# Nanobody design against a bacterial phage tail protein

Target sequence: MSKKPKTFKTLSLNTLPKVTAASLVEVVEVPEFGEGMTVNARPLTVEYHSLLGMYLAMMGVDANQNGGQPPKHAAAAYQAMNAALGSYDDDGNLVFGVTPDEAIVRVRSLPAQYGPAIRRISAVVTRLTGNNNPQRSVEEAEKN

Starting nanobody (VHH): EVQLVESGGGLVQAGGSLRLSCVASGITLGGGLLAWYRQPPGNERDWVATIYGGLTNYADSVKGRFTVSRDNAKNTLYLQMNSLEPEDTATYYCWDISEDIWGQGTLVTVSS

Predicted structure:
């Protein structure tokens, strides 16, 4: 018994979204790094989303190990990793490092005066990543 | 104004179920790192569950009984609590870890 409540289409290589599509990129001003400076925020890739997923699992364990107290640095660590992995220059390269690991270390090592920029970038990357979540799209398609 | 508001708490008998809601305003929950914590009477806050995209994780004491989920269209985080025990009695808080914002809490009391 197959009930098909919706018409389906087959995904093809030619219809995959480009990473540079305007709907997938947002410019973020970062004047803390100099007047007029910006980065291009993008949603996290599947790989980078998985890296943060591993961190999320560790934070759950860490919270239990701290006697159940919220980890004091979790928000800052999330924000740093999110900014490191979601900030790109105009050539499509990560802004904060040549590799993901380098970018994370560099952002986490920035002086505190850059914190507001990192938070701003992280908020945008977070929102863009949520818009591309496949489970969210399936759940929304099934709603009335 | 940025707020997280929990609701759905109340008095329930052991073995019962409750569903908690955490509605956000002034921020978008989609894509964020979100958690539920609880504070039993006279104790410190304890971690309950975390959700990030499709990834969920649970404290051992609630695995198999509690389910965290998110409805991005309603900007709401949920905690479905089944097979409740008196030890689940606590004030439950939602936390948007991405933005470091907490709700005010909702009380759940489980009687034997």
């Amino acid at each position: 018994m197959s009930k098909k409540p919706k018409t389906f289409k087959t995904l093809s290589l030619n219809t995959l979204p480009k990473v540079t599509a305007a709907s997938l990129v947002e410019v973020v001003e970062v004047p803390e790094f100099g007047e007029g400076m910006t980065v291009n925020a993008r949603p996290l890739t599947v790989e980078y989303h998985s890296l943060l997923g591993m961190y999320l699992a560790m934070m759950g364990v860490d919270a239990n190990q701290n006697g159940g107290q919220p980890p004091k640095h979790a928000a800052a660590a999330y924000q740093a990793m999110n900014a490191a992995l979601g900030s790109y220059d105009d050539d499509g390269n990560l802004v904060f490092g040549v590799t993901p690991d380098e970018a994370i270390v560099r952002v986490r090592s920035l002086p505190a005066q850059y914190g507001p920029a990192i938070r701003r970038i992280s908020a945008v990357v977070t929102r863009l990543t949520g818009n591309n979540n496949p489970q969210r799209s399936v759940e929304e398609a099934e709603k009335n | 104004e940025v707020q997280l508001v929990e609701s759905g708490g109340g008095l329930v008998q052991a073995g019962g179920s409750l569903r908690l809601s955490c509605v956000a305003s002034g921020i978008t929950l989609g894509g964020g790192l979100l958690a539920w914590y609880r504070q039993p009477p006279g104790n410190e806050r304890d971690w309950v569950a975390t959700i990030y995209g499709g990834l969920t994780n649970y404290a051992d004491s609630v695995k198999g009984r509690f389910t965290v989920s998110r409805d991005n269209a309603k900007n709401t985080l949920y905690l479905q609590m089944n097979s409740l025990e008196p030890e689940d009695t606590a004030t439950y808080y939602c936390w948007d870890i991405s933005e470091d914002i907490w709700g005010q809490g909702t009380l759940v009391t489980v009687s034997s």

The site on the phage tail protein comprised several helices and a loop running from Val61 to Pro70. At the start, binder Leu33, Tyr52 and Ser98 lay against the helices around target Tyr78, while binder Tyr37, Trp95 and Trp102 gathered around target Pro70. Residues are numbered sequentially along each chain, not by an antibody scheme. All structures and binding outcomes here were computed, and none was measured.

1. The first candidate changed binder tyrosine 52 to leucine in CDR2. The tyrosine had rested on target His49, Leu52, Gly53, Leu56 and Tyr78. The change left the nanobody a weaker predicted binder. It could not be placed reliably, perhaps because leucine cannot span the surface that the ring covered.

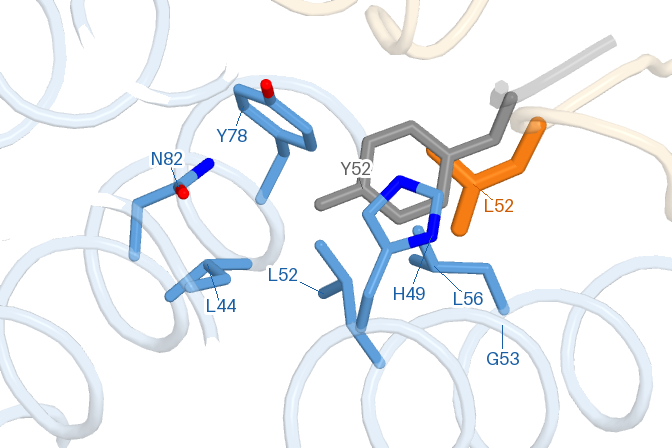
Tyrosine 52 (gray) to leucine (orange), with target residues in blue, including His49, Leu52, Gly53 and Tyr78. In every panel, a dashed line is a polar contact in that particular model; only those that persist from model to model count as bonds in the text.

2. Binder asparagine 57, a CDR2 residue that grazed target Ala57, was changed to valine. The model suggested lower affinity than before. No dependable pose emerged, and so faint an original contact does not explain the loss.

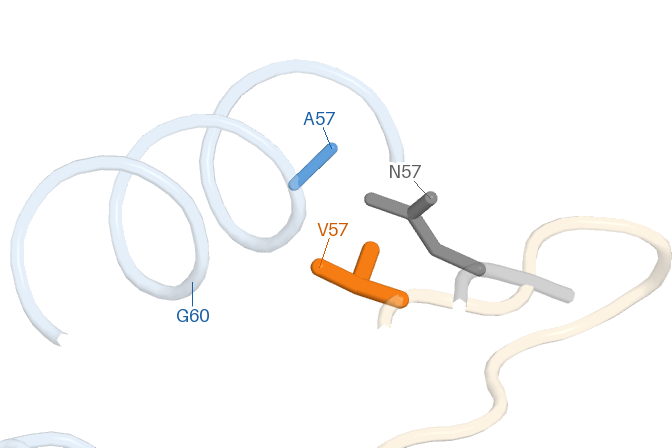
Asparagine 57 to valine, beside target Ala57 and Gly60.

3. This candidate changed binder glycine 32 to serine and glycine 53 to tyrosine. The former had brushed target Tyr78 and Thr126, the latter His49 and Asn133. The predicted interface was worse than that of the current lead, still the starting design. Its placement was uncertain; either new side chain might have crowded its loop.

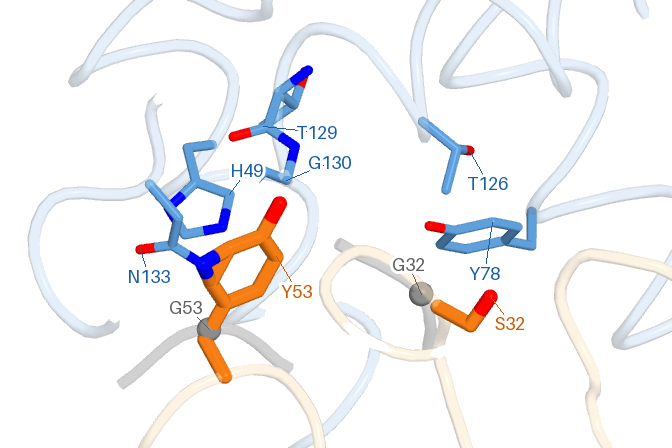
Glycine 32 to serine and glycine 53 to tyrosine, near target His49, Tyr78, Thr126 and Asn133.

4. Binder serine 98 in CDR3 was changed to tyrosine. The serine had lain against target Tyr78 and hydrogen-bonded to it, with a backbone bond to Gln79. The modelled complex was far weaker. It had no settled arrangement, possibly because the ring was too bulky for this spot.

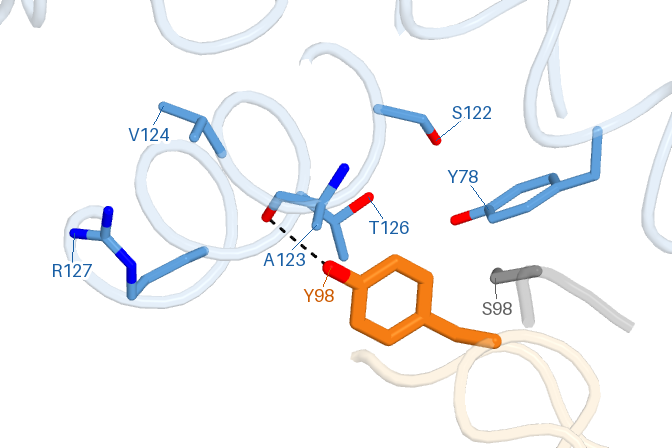
Serine 98 to tyrosine, near target Tyr78, Ala123 and Thr126.

5. Binder glutamate 99 in CDR3, only just reaching target Gln79 and Ala123, was changed to valine. This made a stronger predicted binder, which became the current lead. Valine had no lasting target contact, but the nanobody shifted. Binder Tyr37 and Arg45 met target Gly68, and the Trp47 backbone bonded to target Asn64. Binder Gly31 lost its bond to target Tyr78, Leu33 its packing there, and Glu44 its bond to target Gln69. The gain may have come from this repositioning.

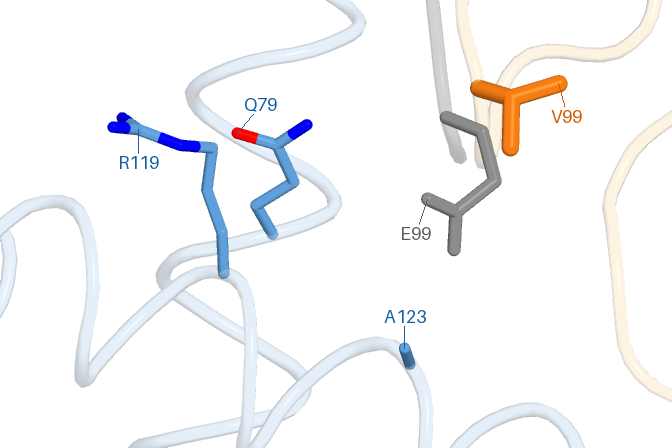
Glutamate 99 to valine, near target Gln79, Arg119 and Ala123.

6. This candidate changed binder threonine 50 to isoleucine and isoleucine 97 to proline. The threonine had bonded to the backbone of target Val61 and touched Asp62; the isoleucine had nestled against target Leu56, Ala74 and Tyr78. Computed affinity fell sharply. No reliable pose remained, and the lost hydroxyl, the lost hydrophobic packing or proline's rigid backbone could each have been responsible.

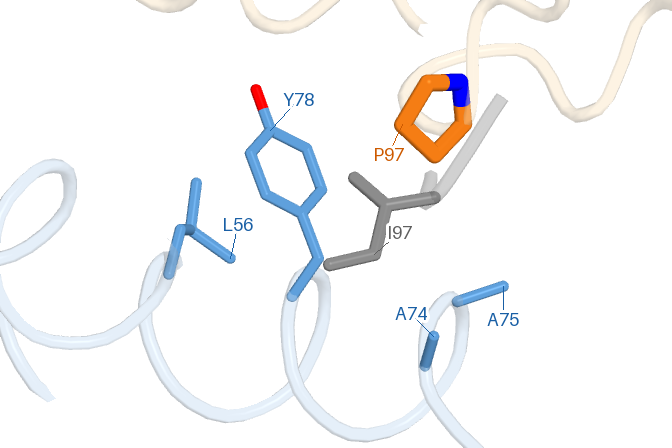
Isoleucine 97 to proline, among target Leu56, Ala74, Ala75 and Tyr78.

7. Binder serine 98, still against target Tyr78, was changed to alanine. The predicted interface was far worse than the current lead's, and the nanobody's position was unresolved. Since both a larger and a smaller residue had fared badly, the position seemed to need serine's combination of small size and a hydroxyl.

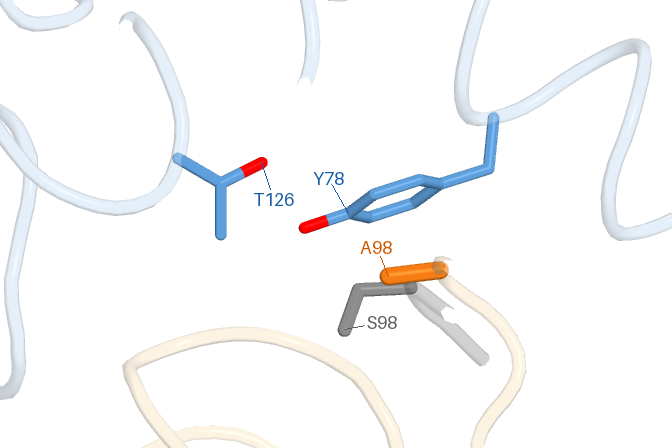
Serine 98 to alanine, beside target Tyr78 and Thr126.

8. Binder tyrosine 52 was changed to valine and aspartate 100 to tyrosine. Tyr52 had covered target His49, Leu52 and Gly53 and bonded to the His49 backbone, while Asp100 had touched target Ala75. With both changes, the modelled complex was much weaker and lacked a trustworthy pose. Losing the ring at 52 was a plausible cause, given candidate 1, but the two effects were not separated.

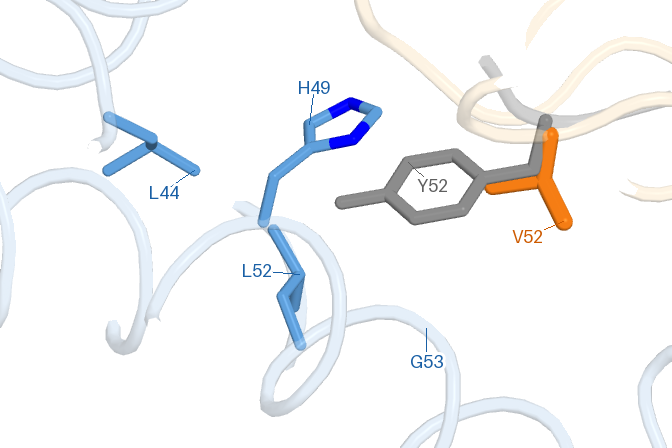
Tyrosine 52 to valine, overlaid on the earlier design's pose, with target His49, Leu52 and Gly53.

9. Binder leucine 33 in CDR1, which sat against target Leu56 and Val61, was changed to phenylalanine. The result was a far weaker predicted binder. Phenylalanine touched the same two residues, so the contacts do not explain the drop, though a rigid ring may have fitted less comfortably.

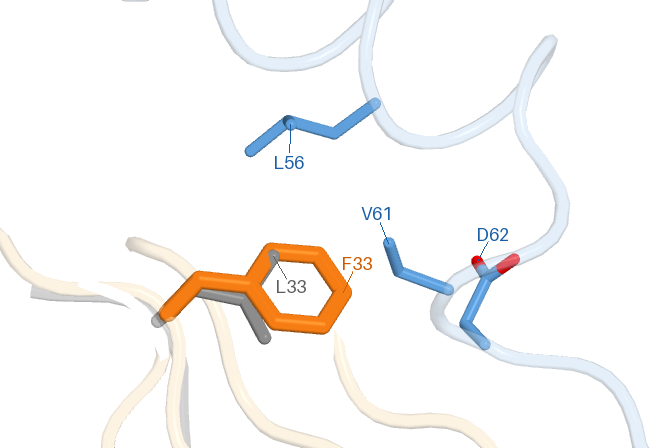
Leucine 33 to phenylalanine, with target Leu56, Val61 and Asp62.

10. Binder asparagine 57, which now touched and hydrogen-bonded to target Asp62, was changed to aspartate. The model suggested higher affinity, and this became the current lead. The aspartate stayed against Asp62 without the hydrogen bond, bringing two negative charges together, which is normally unfavorable. Binder Trp47 gained packing against target Asn64 and may have compensated, but the local chemistry does not account for the improvement.

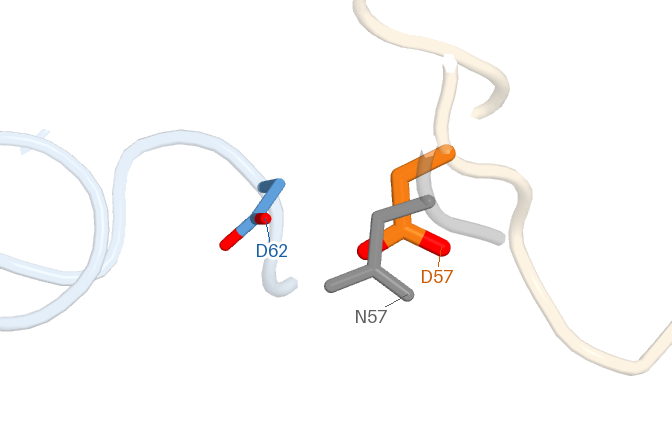
Asparagine 57 to aspartate, beside target Asp62.

11. This candidate changed binder glycine 32 to serine and aspartate 57 to threonine. The glycine had skimmed target Tyr78 and Thr126, and the aspartate had adjoined target Asp62. The predicted interface was much poorer than the current lead's, with no clear placement. Threonine branches near the backbone, as does the valine tried earlier, which may suit position 57 badly, but this candidate alone could not assign blame.

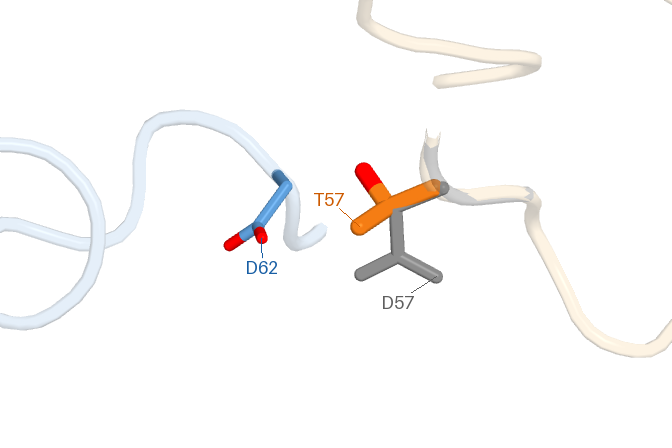
Aspartate 57 to threonine, overlaid on the earlier design's pose, with target Asp62.

12. Binder glycine 32, in light contact with target Tyr78 and Thr126, was changed to serine on its own. The modelled complex was weaker. Serine kept those light contacts, but neighboring Gly31 traded its backbone bond with target Thr126 for one to Tyr78, suggesting that glycine's flexibility helped position CDR1. The larger loss in candidate 11 implied that threonine had added harm of its own.

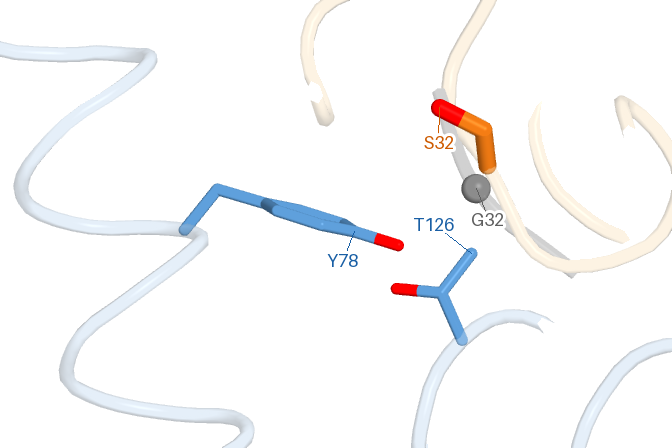
Glycine 32 to serine, with target Tyr78 and Thr126.

13. Binder valine 99, which grazed target Gln79, was changed back to glutamate. This left a far weaker predicted binder. Glutamate only brushed target Ala123, and the cost seemed indirect: binder Thr28, Gly31 and Tyr37 lost interactions with target Arg127, Thr126 and Gly68, respectively. New contacts from binder Gly31 and Leu33 to target Tyr78, and from Trp47 to target Gly68, apparently did not make up for them.

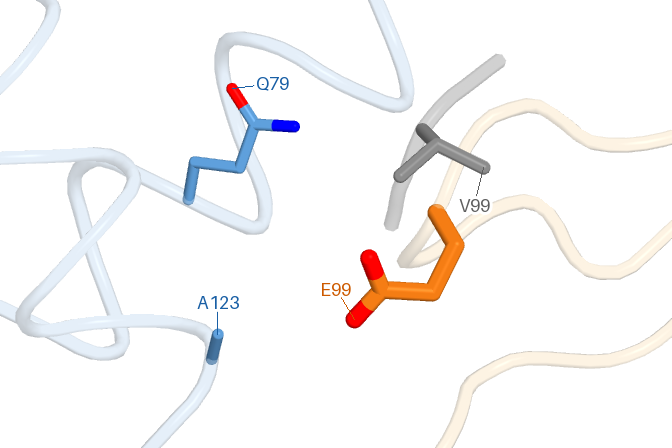
Valine 99 to glutamate, near target Gln79 and Ala123.

14. Binder glycine 30 was changed to serine and serine 98 to alanine. The glycine had lightly touched target Thr126, Arg127 and Gly130; Ser98 had rested on target Tyr78, with a backbone bond to Gln79. Computed affinity was far lower. Both new residues kept those contacts, but binder Gly31 and Thr50 lost their bonds to the target backbone, and Tyr37 left target Gln69. Alanine had been costly in candidate 7 and may have been again, although the change at 30 was never tried alone.

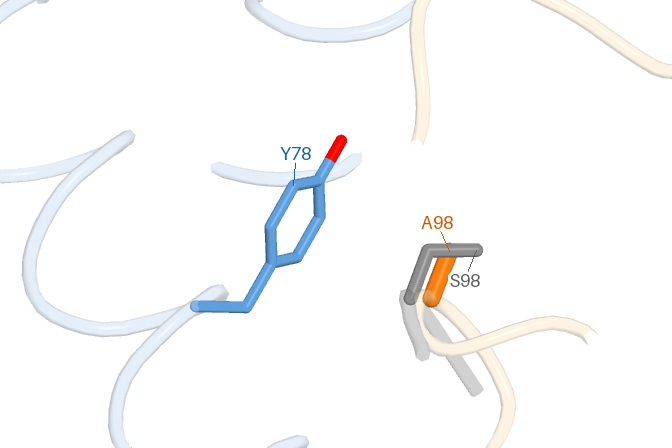
Serine 98 to alanine, beside target Tyr78.

15. Binder tryptophan 95 in CDR3, which lay against target Pro70, was changed to phenylalanine. The predicted interface was far worse than the current lead's, and no convincing pose was found. Proline packs well on aromatic faces, and the smaller ring probably offered too little surface.

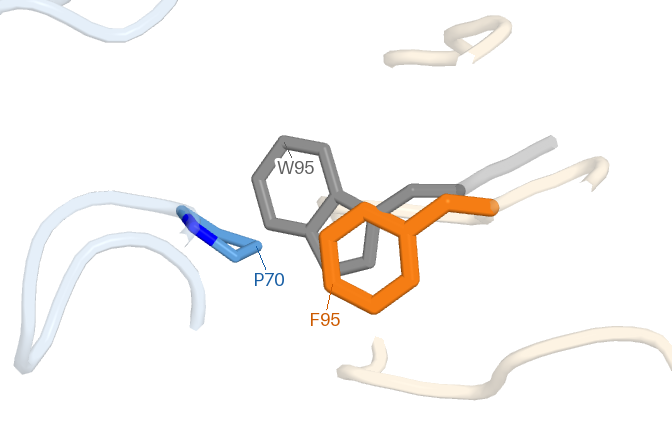
Tryptophan 95 to phenylalanine, beside target Pro70.

16. This candidate changed binder leucine 34 to serine and valine 99 to glutamate. The leucine, in CDR1, had no persistent target contact, and the valine just reached target Gln79. With both introduced, the modelled complex was tighter, and it became the current lead. Ser34 also lacked a persistent contact, while Glu99 grazed target Gln79 and Arg119. Because glutamate alone had done much worse in candidate 13, serine made the difference. The contacts do not show why; it may have altered the nanobody's own packing.

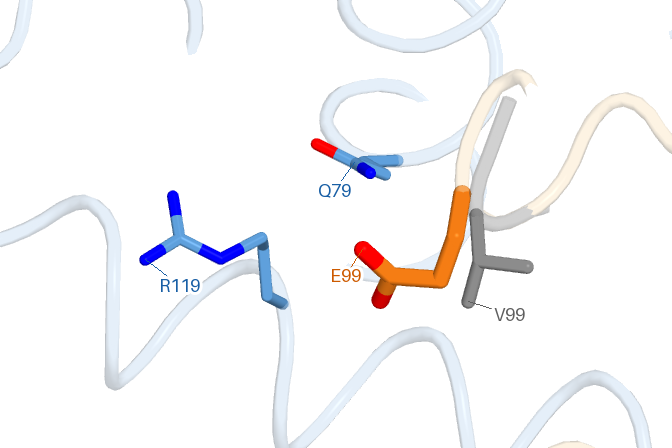
Valine 99 to glutamate, near target Gln79 and Arg119.

Candidate 16 was the best design overall, with a confidently modelled interface and far better predicted binding than the start. Position 99 having returned to glutamate, it carried only two net changes: leucine 34 to serine and asparagine 57 to aspartate.

Final nanobody: EVQLVESGGGLVQAGGSLRLSCVASGITLGGGLSAWYRQPPGNERDWVATIYGGLTDYADSVKGRFTVSRDNAKNTLYLQMNSLEPEDTATYYCWDISEDIWGQGTLVTVSS

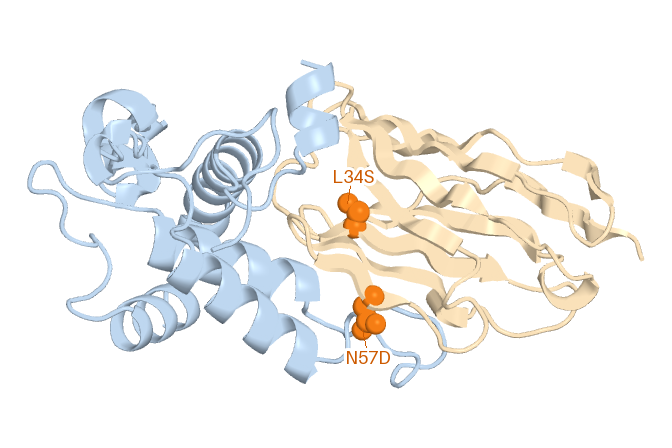
The final complex, with the target pale blue, the binder pale orange and side chains that differ from the start as orange spheres.

Against the target's helices, the predictions favored a binder with tyrosine at 52, covering target His49, Leu52 and Gly53 and hydrogen-bonding to the backbone there. They also favored leucine at 33, against target Leu56 and Val61, and a small, polar serine at 98, near target Tyr78 and Gln79. Binder Ile97 supplied hydrophobic packing, and a glycine-rich CDR1 bonded to the backbone of target Thr126.

Along the target's loop, the favored binder presented aromatic rings: Trp95, Tyr37 and Trp102 around target Pro70, and Trp47 along target Asp62 to Asn64. Of these, only Trp95 was varied. Binder Thr50 added a hydrogen bond to the backbone of target Val61. Aspartate was preferred at binder position 57 despite the nearby like charge. At 99, valine was preferred while 34 was leucine, but the best pairing was Ser34 with Glu99.

The predictions argued against aliphatic replacements at binder position 52, phenylalanine at 33 or 95, alanine or tyrosine at 98, serine at 32, and valine or threonine at 57.